# Mutating a minibinder against peptide deformylase

The target is peptide deformylase from a Patescibacteria bacterium.

Target sequence: MPRLLKIVTHPNPILRTKAADISPAELSEPKFKKFLDDLTLTMYRADGIGLAAIQVGRPINVAVVSTENGPFFLINSAIVSLGEKKELNPEGCLSVPGISGEVSRAIEIKVKGLALDGKAIEFSARDLFARVIQHEVDHLNGILFIDRAARTWKEDKSKKTK

Starting binder: MIERRMEAFLRRLKPGIARVAKYFLQYKKLMKGASPEQKRRLRERFERYARHLGFSEEDMRELRAVMKKIEEFLEEEERQ

Predicted starting complex, target first:
């Protein structure tokens, strides 16, 4: 049964760590699949649409992104190209509670990484999916959205969502 | 076709409202099966964003109506 993980908040220094790639051996372990389930539950329960492993205290190159078809996992992922067109839209972060900001992101990107079976994959993403991936890959490189925001503002104290 | 009706609806909106509404739609598609409470929180978040962008009270009223209409389109789509 999946368990809720504790989300780490800024200014905890782990959020500034560069995540380490996981090995093929780690990828195949039952405890890794358990971790993916826990990460996914944690994202959904917090009303998030993305969550990086480093945000739950694990500095590994893993993140989950919400899609219309369910959770999508970024494993050892990197952005290999950014489209020229950018869009300025609001972002929030479960690790930076109470703050929102406008961040300029590429509308279209190309991403490489691993599938769950360990095979190399490359794909294109656009719009909100591209934005969330850029946000999560930033986390895995120790970058918070507030580092890139054109401007920020405080939210009320009731609930935090992205 | 509900998708075509929604696209036509969005095309009629003032540009500032349309931009916020289209981004709201993208978020709503990721939150299928969301509880009434989650839906209310998302609307409130987008209202706060619009206020930050300097929407007038008239534009705020229009945005709230637009977000409600988008939810109605999505609910109609689910029933099919």
């Amino acid at each position: 049964m999946p368990r809720l993980l504790k989300i780490v908040t800024h200014p905890n220094p782990i959020l500034r760590t560069k995540a380490a790639d996981i090995s093929p051996a780690e990828l195949s372990e039952p405890k890794f699949k358990k971790f993916l389930d826990d990460l996914t539950l944690t994202m959904y329960r917090a009303d998030g649409i993305g969550l990086a492993a480093i945000q739950v205290g694990r500095p590994i190159n893993v993140a989950v992104v919400s899609t219309e078809n369910g959770p999508f996992f970024l494993i050892n992922s990197a952005i290999v190209s950014l489209g020229e067109k950018k869009e300025l839209n609001p972002e929030g972060c479960l690790s930076v509670p109470g703050i929102s900001g406008e961040v300029s992101r590429a509308i279209e990107i190309k991403v490489k990484g691993l599938a769950l079976d360990g095979k190399a994959i490359e794909f294109s993403a656009r719009d909100l999916f591209a934005r969330v991936i850029q946000h999560e890959v930033d986390h895995l490189n120790g970058i918070l959205f507030i580092d890139r925001a054109a401007r920020t503002w405080k939210e009320d104290k009731s609930k935090k969502t992205k | 076709m509900i998708e075509r009706r929604m696209e036509a609806f969005l095309r009629r909106l003032k540009p500032g409202i349309a931009r916020v509404a289209k981004y709201f739609l993208q978020y709503k598609k990721l939150m299928k099966g969301a509880s009434p409470e989650q839906k209310r929180r998302l609307r409130e978040r987008f209202e706060r964003y619009a206020r930050h962008l300097g929407f007038s009270e008239e534009d705020m009223r229009e945005l709230r109506a637009v977000m409600k209409k988008i939810e109605e389109f999505l609910e109609e789509e689910e029933r099919q």

All structures and outcomes here are computational predictions, and real binding may differ.

## Helix 2 and the target's P90

The first design, Y23→R in binder helix 2, is far less likely to bind, by the model. The tyrosine lies against the target's N89, P90, L128 and R131 and hydrogen-bonds to the P90 backbone. With arginine, the model cannot place the binder reliably. A flat ring probably suits this surface better than a flexible positive chain near the target's R131.

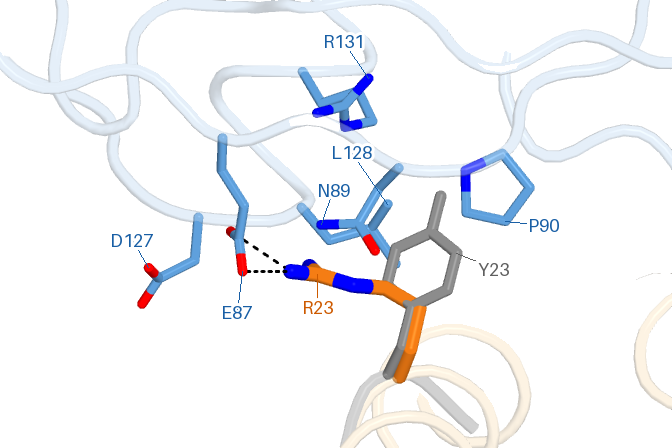
Y23→R by the target's N89, P90, L128 and R131, with the old side chain gray, the new one orange and target residues blue. Here and below, any dashes link polar atoms that lie close in one sampled model; some don't hold up in repeat predictions, and the text doesn't count them.

## Helix 3, from the target's W153 to D47

H52→E in helix 3 makes predicted binding stronger. The histidine rests on the target's R151 and W153; the glutamate design keeps the W153 contact and has a backbone hydrogen bond to R151, although binder R48 loses its salt bridge to the target's E155. A negative side chain may be more comfortable beside R151. This becomes the incumbent, the best design so far and the base for further mutations.

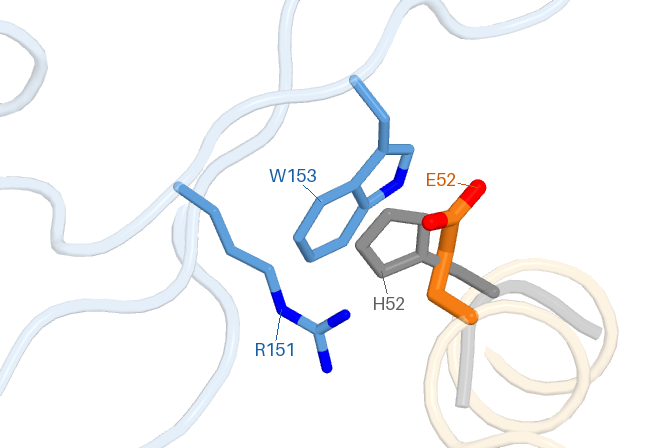
H52→E beside the target's R151 and W153.

Q38→M, earlier in helix 3, leaves predicted binding about the same. Both side chains lean on the target's D47, so the amide appears dispensable. The incumbent keeps Q38.

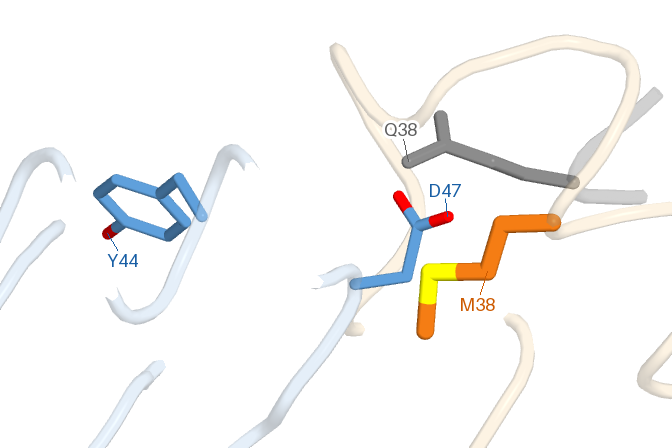
Q38→M near the target's Y44 and D47.

One turn along, R41→Q is strongly disfavored by the calculation and is dropped. In the incumbent, the arginine only grazes the target's D47, as does the glutamine. These contacts do not explain the loss, though the missing positive charge may matter.

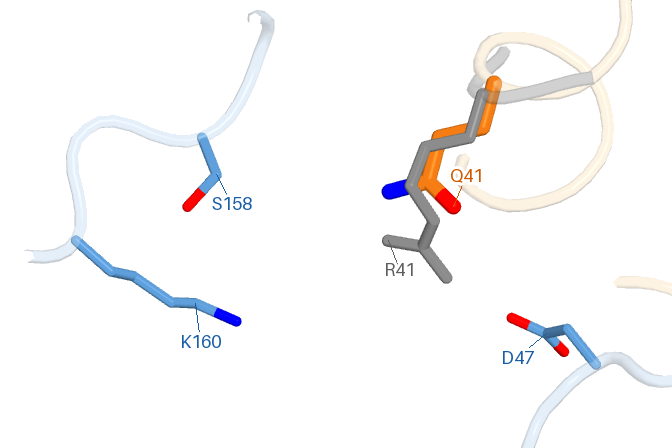
R41→Q with the target's D47, S158 and K160.

## Across helices 2 and 3

The combination R19→K + Y27→R + Q38→R + F46→L is more likely to bind, by the model, and becomes the incumbent. In helix 2, K19 preserves the arginine's hydrogen bond to the target's L88 backbone and salt bridge to E102. R27 still covers the target's I49 and L128 but gives up the tyrosine's hydrogen bonds to the T161 and K162 backbone.

In helix 3, R38 adds a salt bridge to the target's D47, and L46 brushes P90 where phenylalanine had no lasting contact. Binder Y23 also loses touch with the target's R131. No single mutation can be credited with the gain.

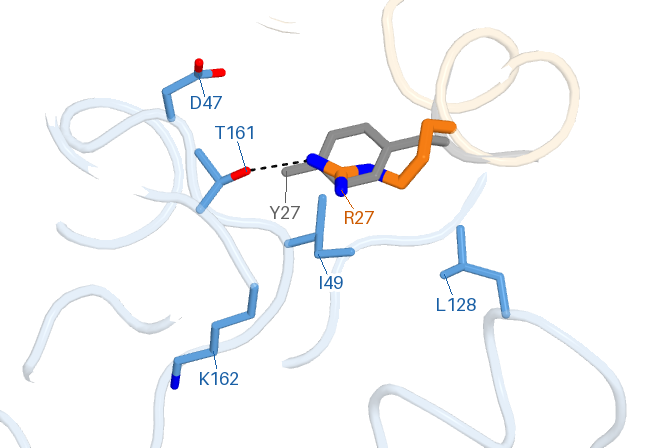
Y27→R among the target's I49, L128, T161 and K162.

Predicted binding is much weaker for K19→N + Y23→R + L30→E + L53→V, which has no dependable placement and is discarded. It replaces the lysine that reaches the target's E102, the ring on P90, a helix 2 leucine nestled against I49, T67, E68 and L128, and a helix 3 leucine that skims E102 and R151. Y23→R was damaging alone and could be enough to explain this.

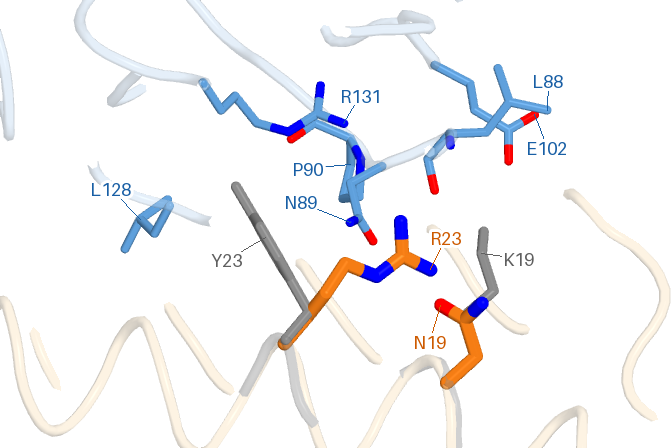
Y23→R and K19→N, laid onto the incumbent's pose, near the target's L88, N89, P90 and E102.

## The target's D47 and E68

The calculation has no real preference between R38→H and the incumbent, which stays. Histidine retains the contact with the target's D47 without the salt bridge, suggesting that this charge pair contributes little.

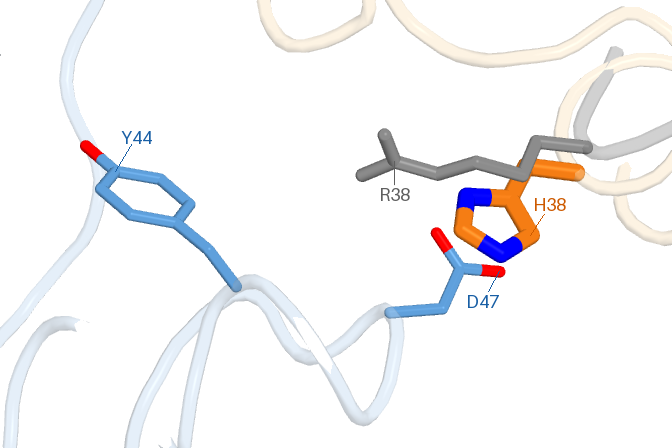
R38→H near the target's Y44 and D47.

K29→R in helix 2 is about as likely to bind, by the model, and is not adopted. Lysine and arginine both lie along the target's E68, and either offers a long, positive side chain to that acidic residue.

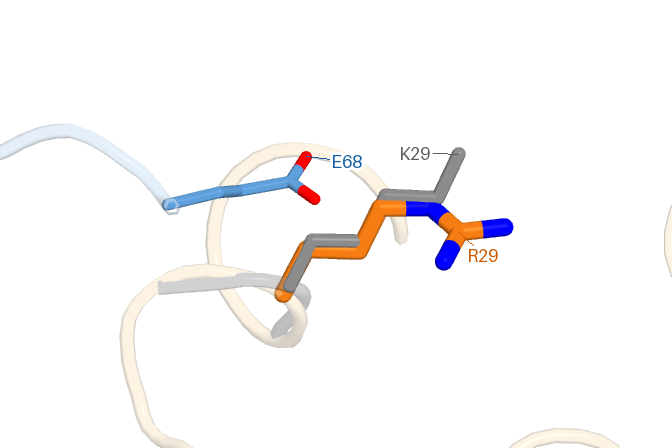
K29→R beside the target's E68.

## Around the target's P90 and E102

The calculation heavily disfavors K19→I + Y23→L + Y49→R + L53→E, finding no convincing bound arrangement, so the incumbent stands. Binder Y49, in helix 3, had packed against the target's P90, E102 and W153 and hydrogen-bonded to E102. This design removes both tyrosines from P90, takes away the K19 salt bridge, and puts an acid at position 53, previously close to the target's E102. Any of these could contribute.

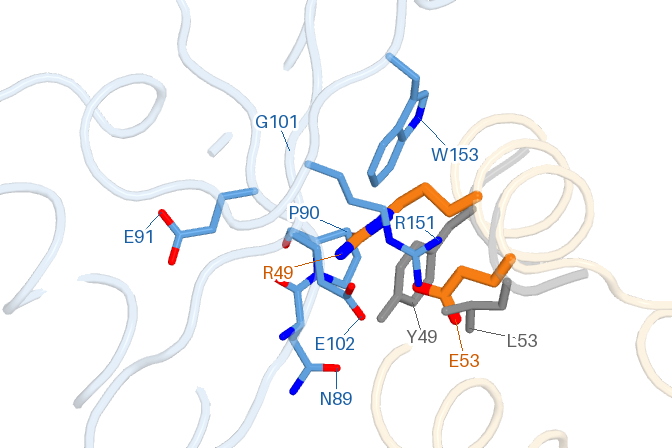
Y49→R and L53→E, laid onto the incumbent's pose, by the target's P90, E102, R151 and W153.

With Y23→E + Q26→M + R38→H + L46→F, predicted binding is far weaker, and the design is set aside. E23 hydrogen-bonds to the target's N89 but abandons P90 and L128 and brings its negative charge near E87. In helix 2, M26 still touches the target's L128 but lacks the glutamine's hydrogen bond to that backbone. H38 swaps the D47 salt bridge for a hydrogen bond, and F46 loses the light P90 contact.

Elsewhere, binder K19 trades the target's E102 for N89, R27 bonds to the P90 backbone, and R48 pairs with D156. These new contacts evidently fail to compensate. Losing Y23 is a plausible cause, though it is not isolated here.

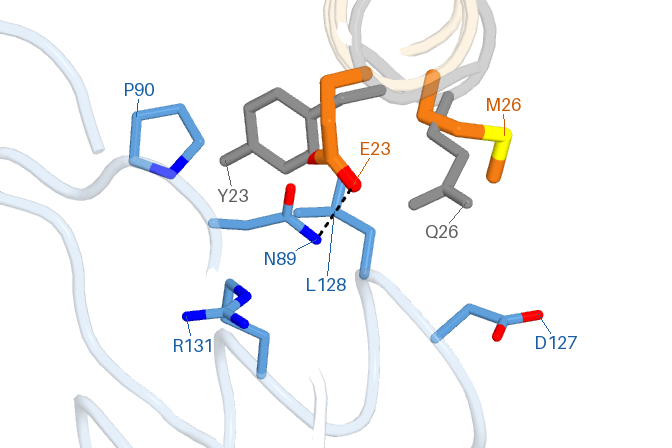
Y23→E and Q26→M near the target's N89, P90, L128 and R131.

## Helix 1 and the outer edge of helix 3

I2→V in helix 1 makes little difference to predicted binding. Neither side chain has a lasting contact with the target, and I2 stays.

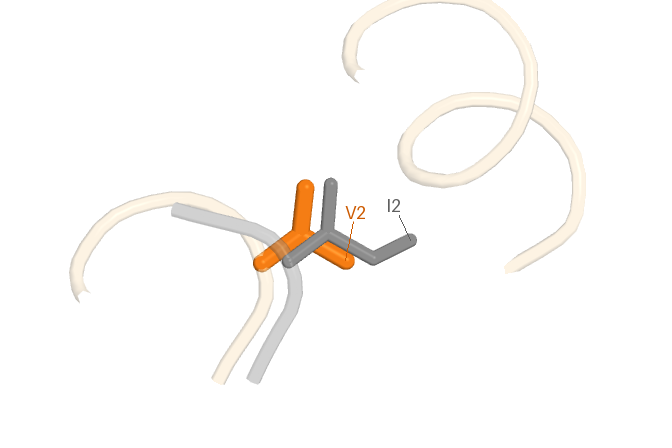
I2→V, with no target residue close enough to draw.

E44→R in helix 3 is neither favored nor disfavored by the calculation. Neither residue steadily engages the target, which may be why reversing the charge matters so little. E44 is retained.

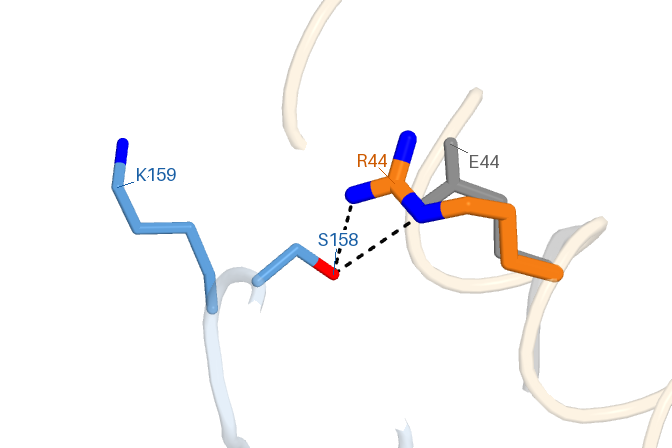
E44→R near the target's S158 and K159.

## Helix 3 along the target's W153

By the model, R45→F + R48→N + Y49→F + E52→I is much less likely to bind; its position on the target becomes uncertain, and it is dropped. In the incumbent, binder R45 hydrogen-bonds to the target's T161, R48 to the K154 backbone and Y49 to E102, while E52 has its backbone bond to R151. The last three also touch W153. Phenylalanine keeps the ring at position 49 but lacks the hydroxyl. This stretch may need polar groups as well as packing, though the individual effects cannot be separated.

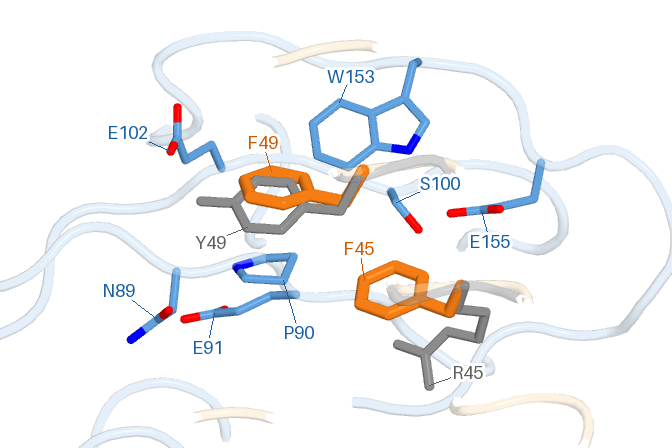
R45→F and Y49→F, laid onto the incumbent's pose, near the target's P90, E102, W153 and E155.

## Positions 28 to 30 and the interface margins

K28→R in helix 2 is favored by the calculation and becomes the incumbent. Neither residue makes a steady contact with the target, so the interface contacts offer no explanation.

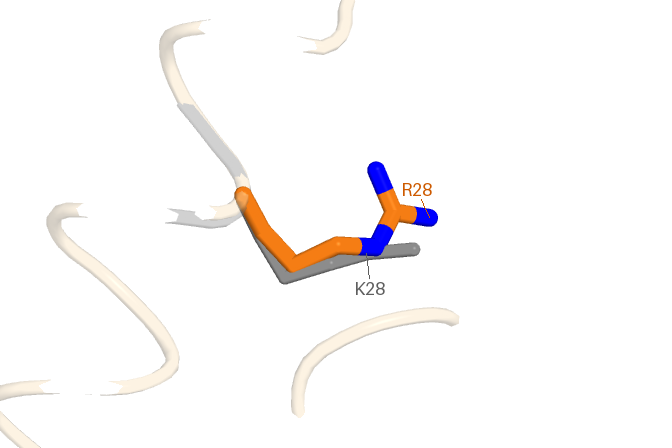
K28→R, with no target residue near enough to draw.

Predicted binding weakens sharply with K22→Y + L30→D + R41→K + Y49→R, which the model cannot seat with confidence. The incumbent is kept, with K22 in helix 2 salt-bridged to the target's E87, L30 against I49 and L128, R41 now against K159, and Y49 between P90 and W153. An aspartate at position 30 would put charge on a largely nonpolar patch next to the target's E68, one possible problem among several.

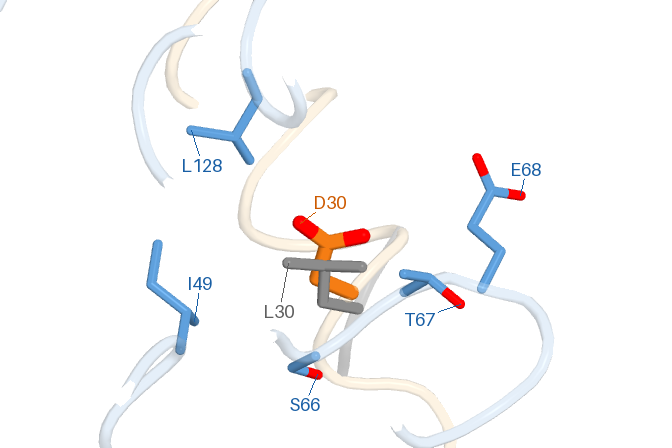
L30→D, laid onto the incumbent's pose, by the target's I49, T67, E68 and L128.

K29→Y is less likely to bind, by the model, and K29 stays. Tyrosine still contacts the target's E68, but it is neutral. Since arginine was tolerated here, positive charge or flexibility seems to be what helps.

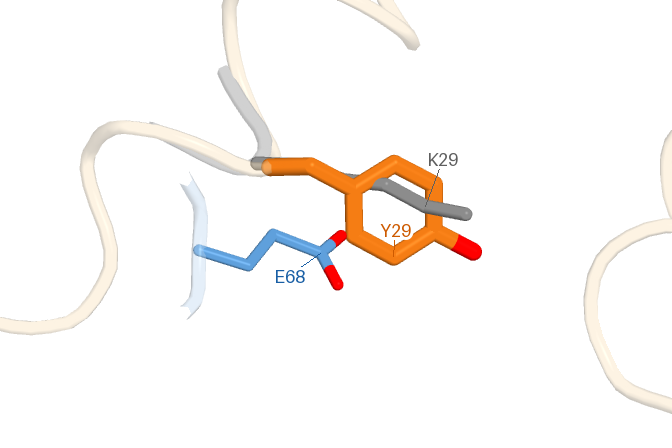
K29→Y beside the target's E68.

For E44→Q, predicted binding is essentially unchanged. Glutamine picks up a contact with the target's K159 that glutamate lacked, with no apparent benefit, and it is not carried forward.

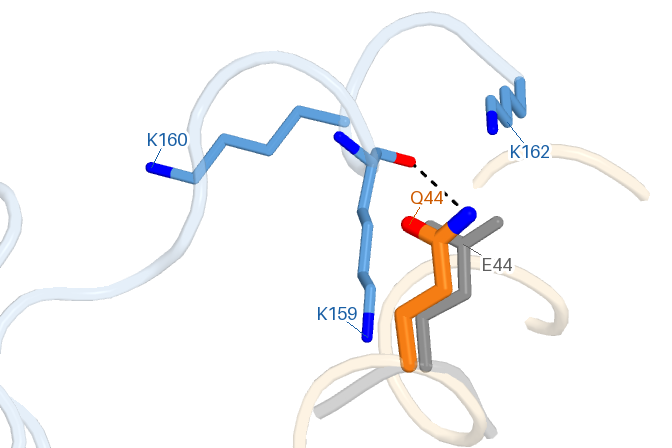
E44→Q near the target's K159, K160 and K162.

## The resulting complex

The best design carries R19→K + Y27→R + K28→R + Q38→R + F46→L + H52→E. Its predicted binding is far stronger than the starting binder's, and its interface is modelled with confidence.

Final binder: MIERRMEAFLRRLKPGIAKVAKYFLQRRKLMKGASPERKRRLRERLERYARELGFSEEDMRELRAVMKKIEEFLEEEERQ

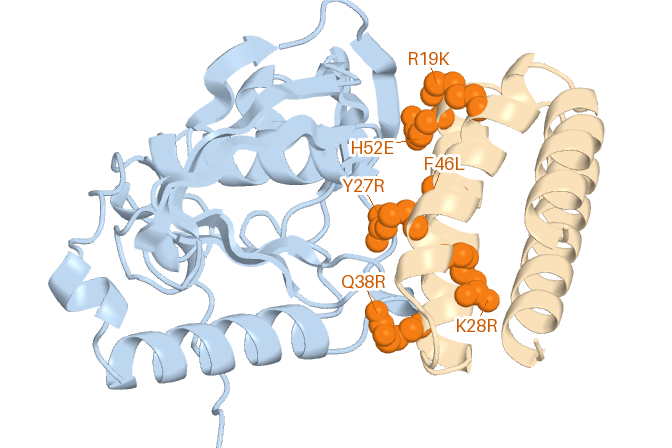
The whole final complex, with the target pale blue, the binder pale orange and side chains that differ from the start as orange spheres.

## What this target wants

The predictions favor tyrosine at binder position 23, covering the target's N89, P90 and L128 and bonding to the P90 backbone. They also favor keeping Y49 against the target's P90, E102 and W153, and L30 against I49 and L128, although those two were only changed alongside other mutations.

Around this core, the preferred design has positive side chains at binder positions 19, 22 and 29, facing the target's E102, E87 and E68. Binder Q26 and R27 meet the target's L128, while R48 and E52 meet W153. Glutamate is favored over histidine at position 52, as is arginine over glutamine at 41 and over lysine at 28, the last two for unclear reasons. Positions 2, 38 and 44 tolerate the substitutions tried.

The calculations argue against arginine at binder position 23, tyrosine at 29, and combinations that put an acid at 30, remove the ring at 49 or strip the polar groups from helix 3 near the target's W153.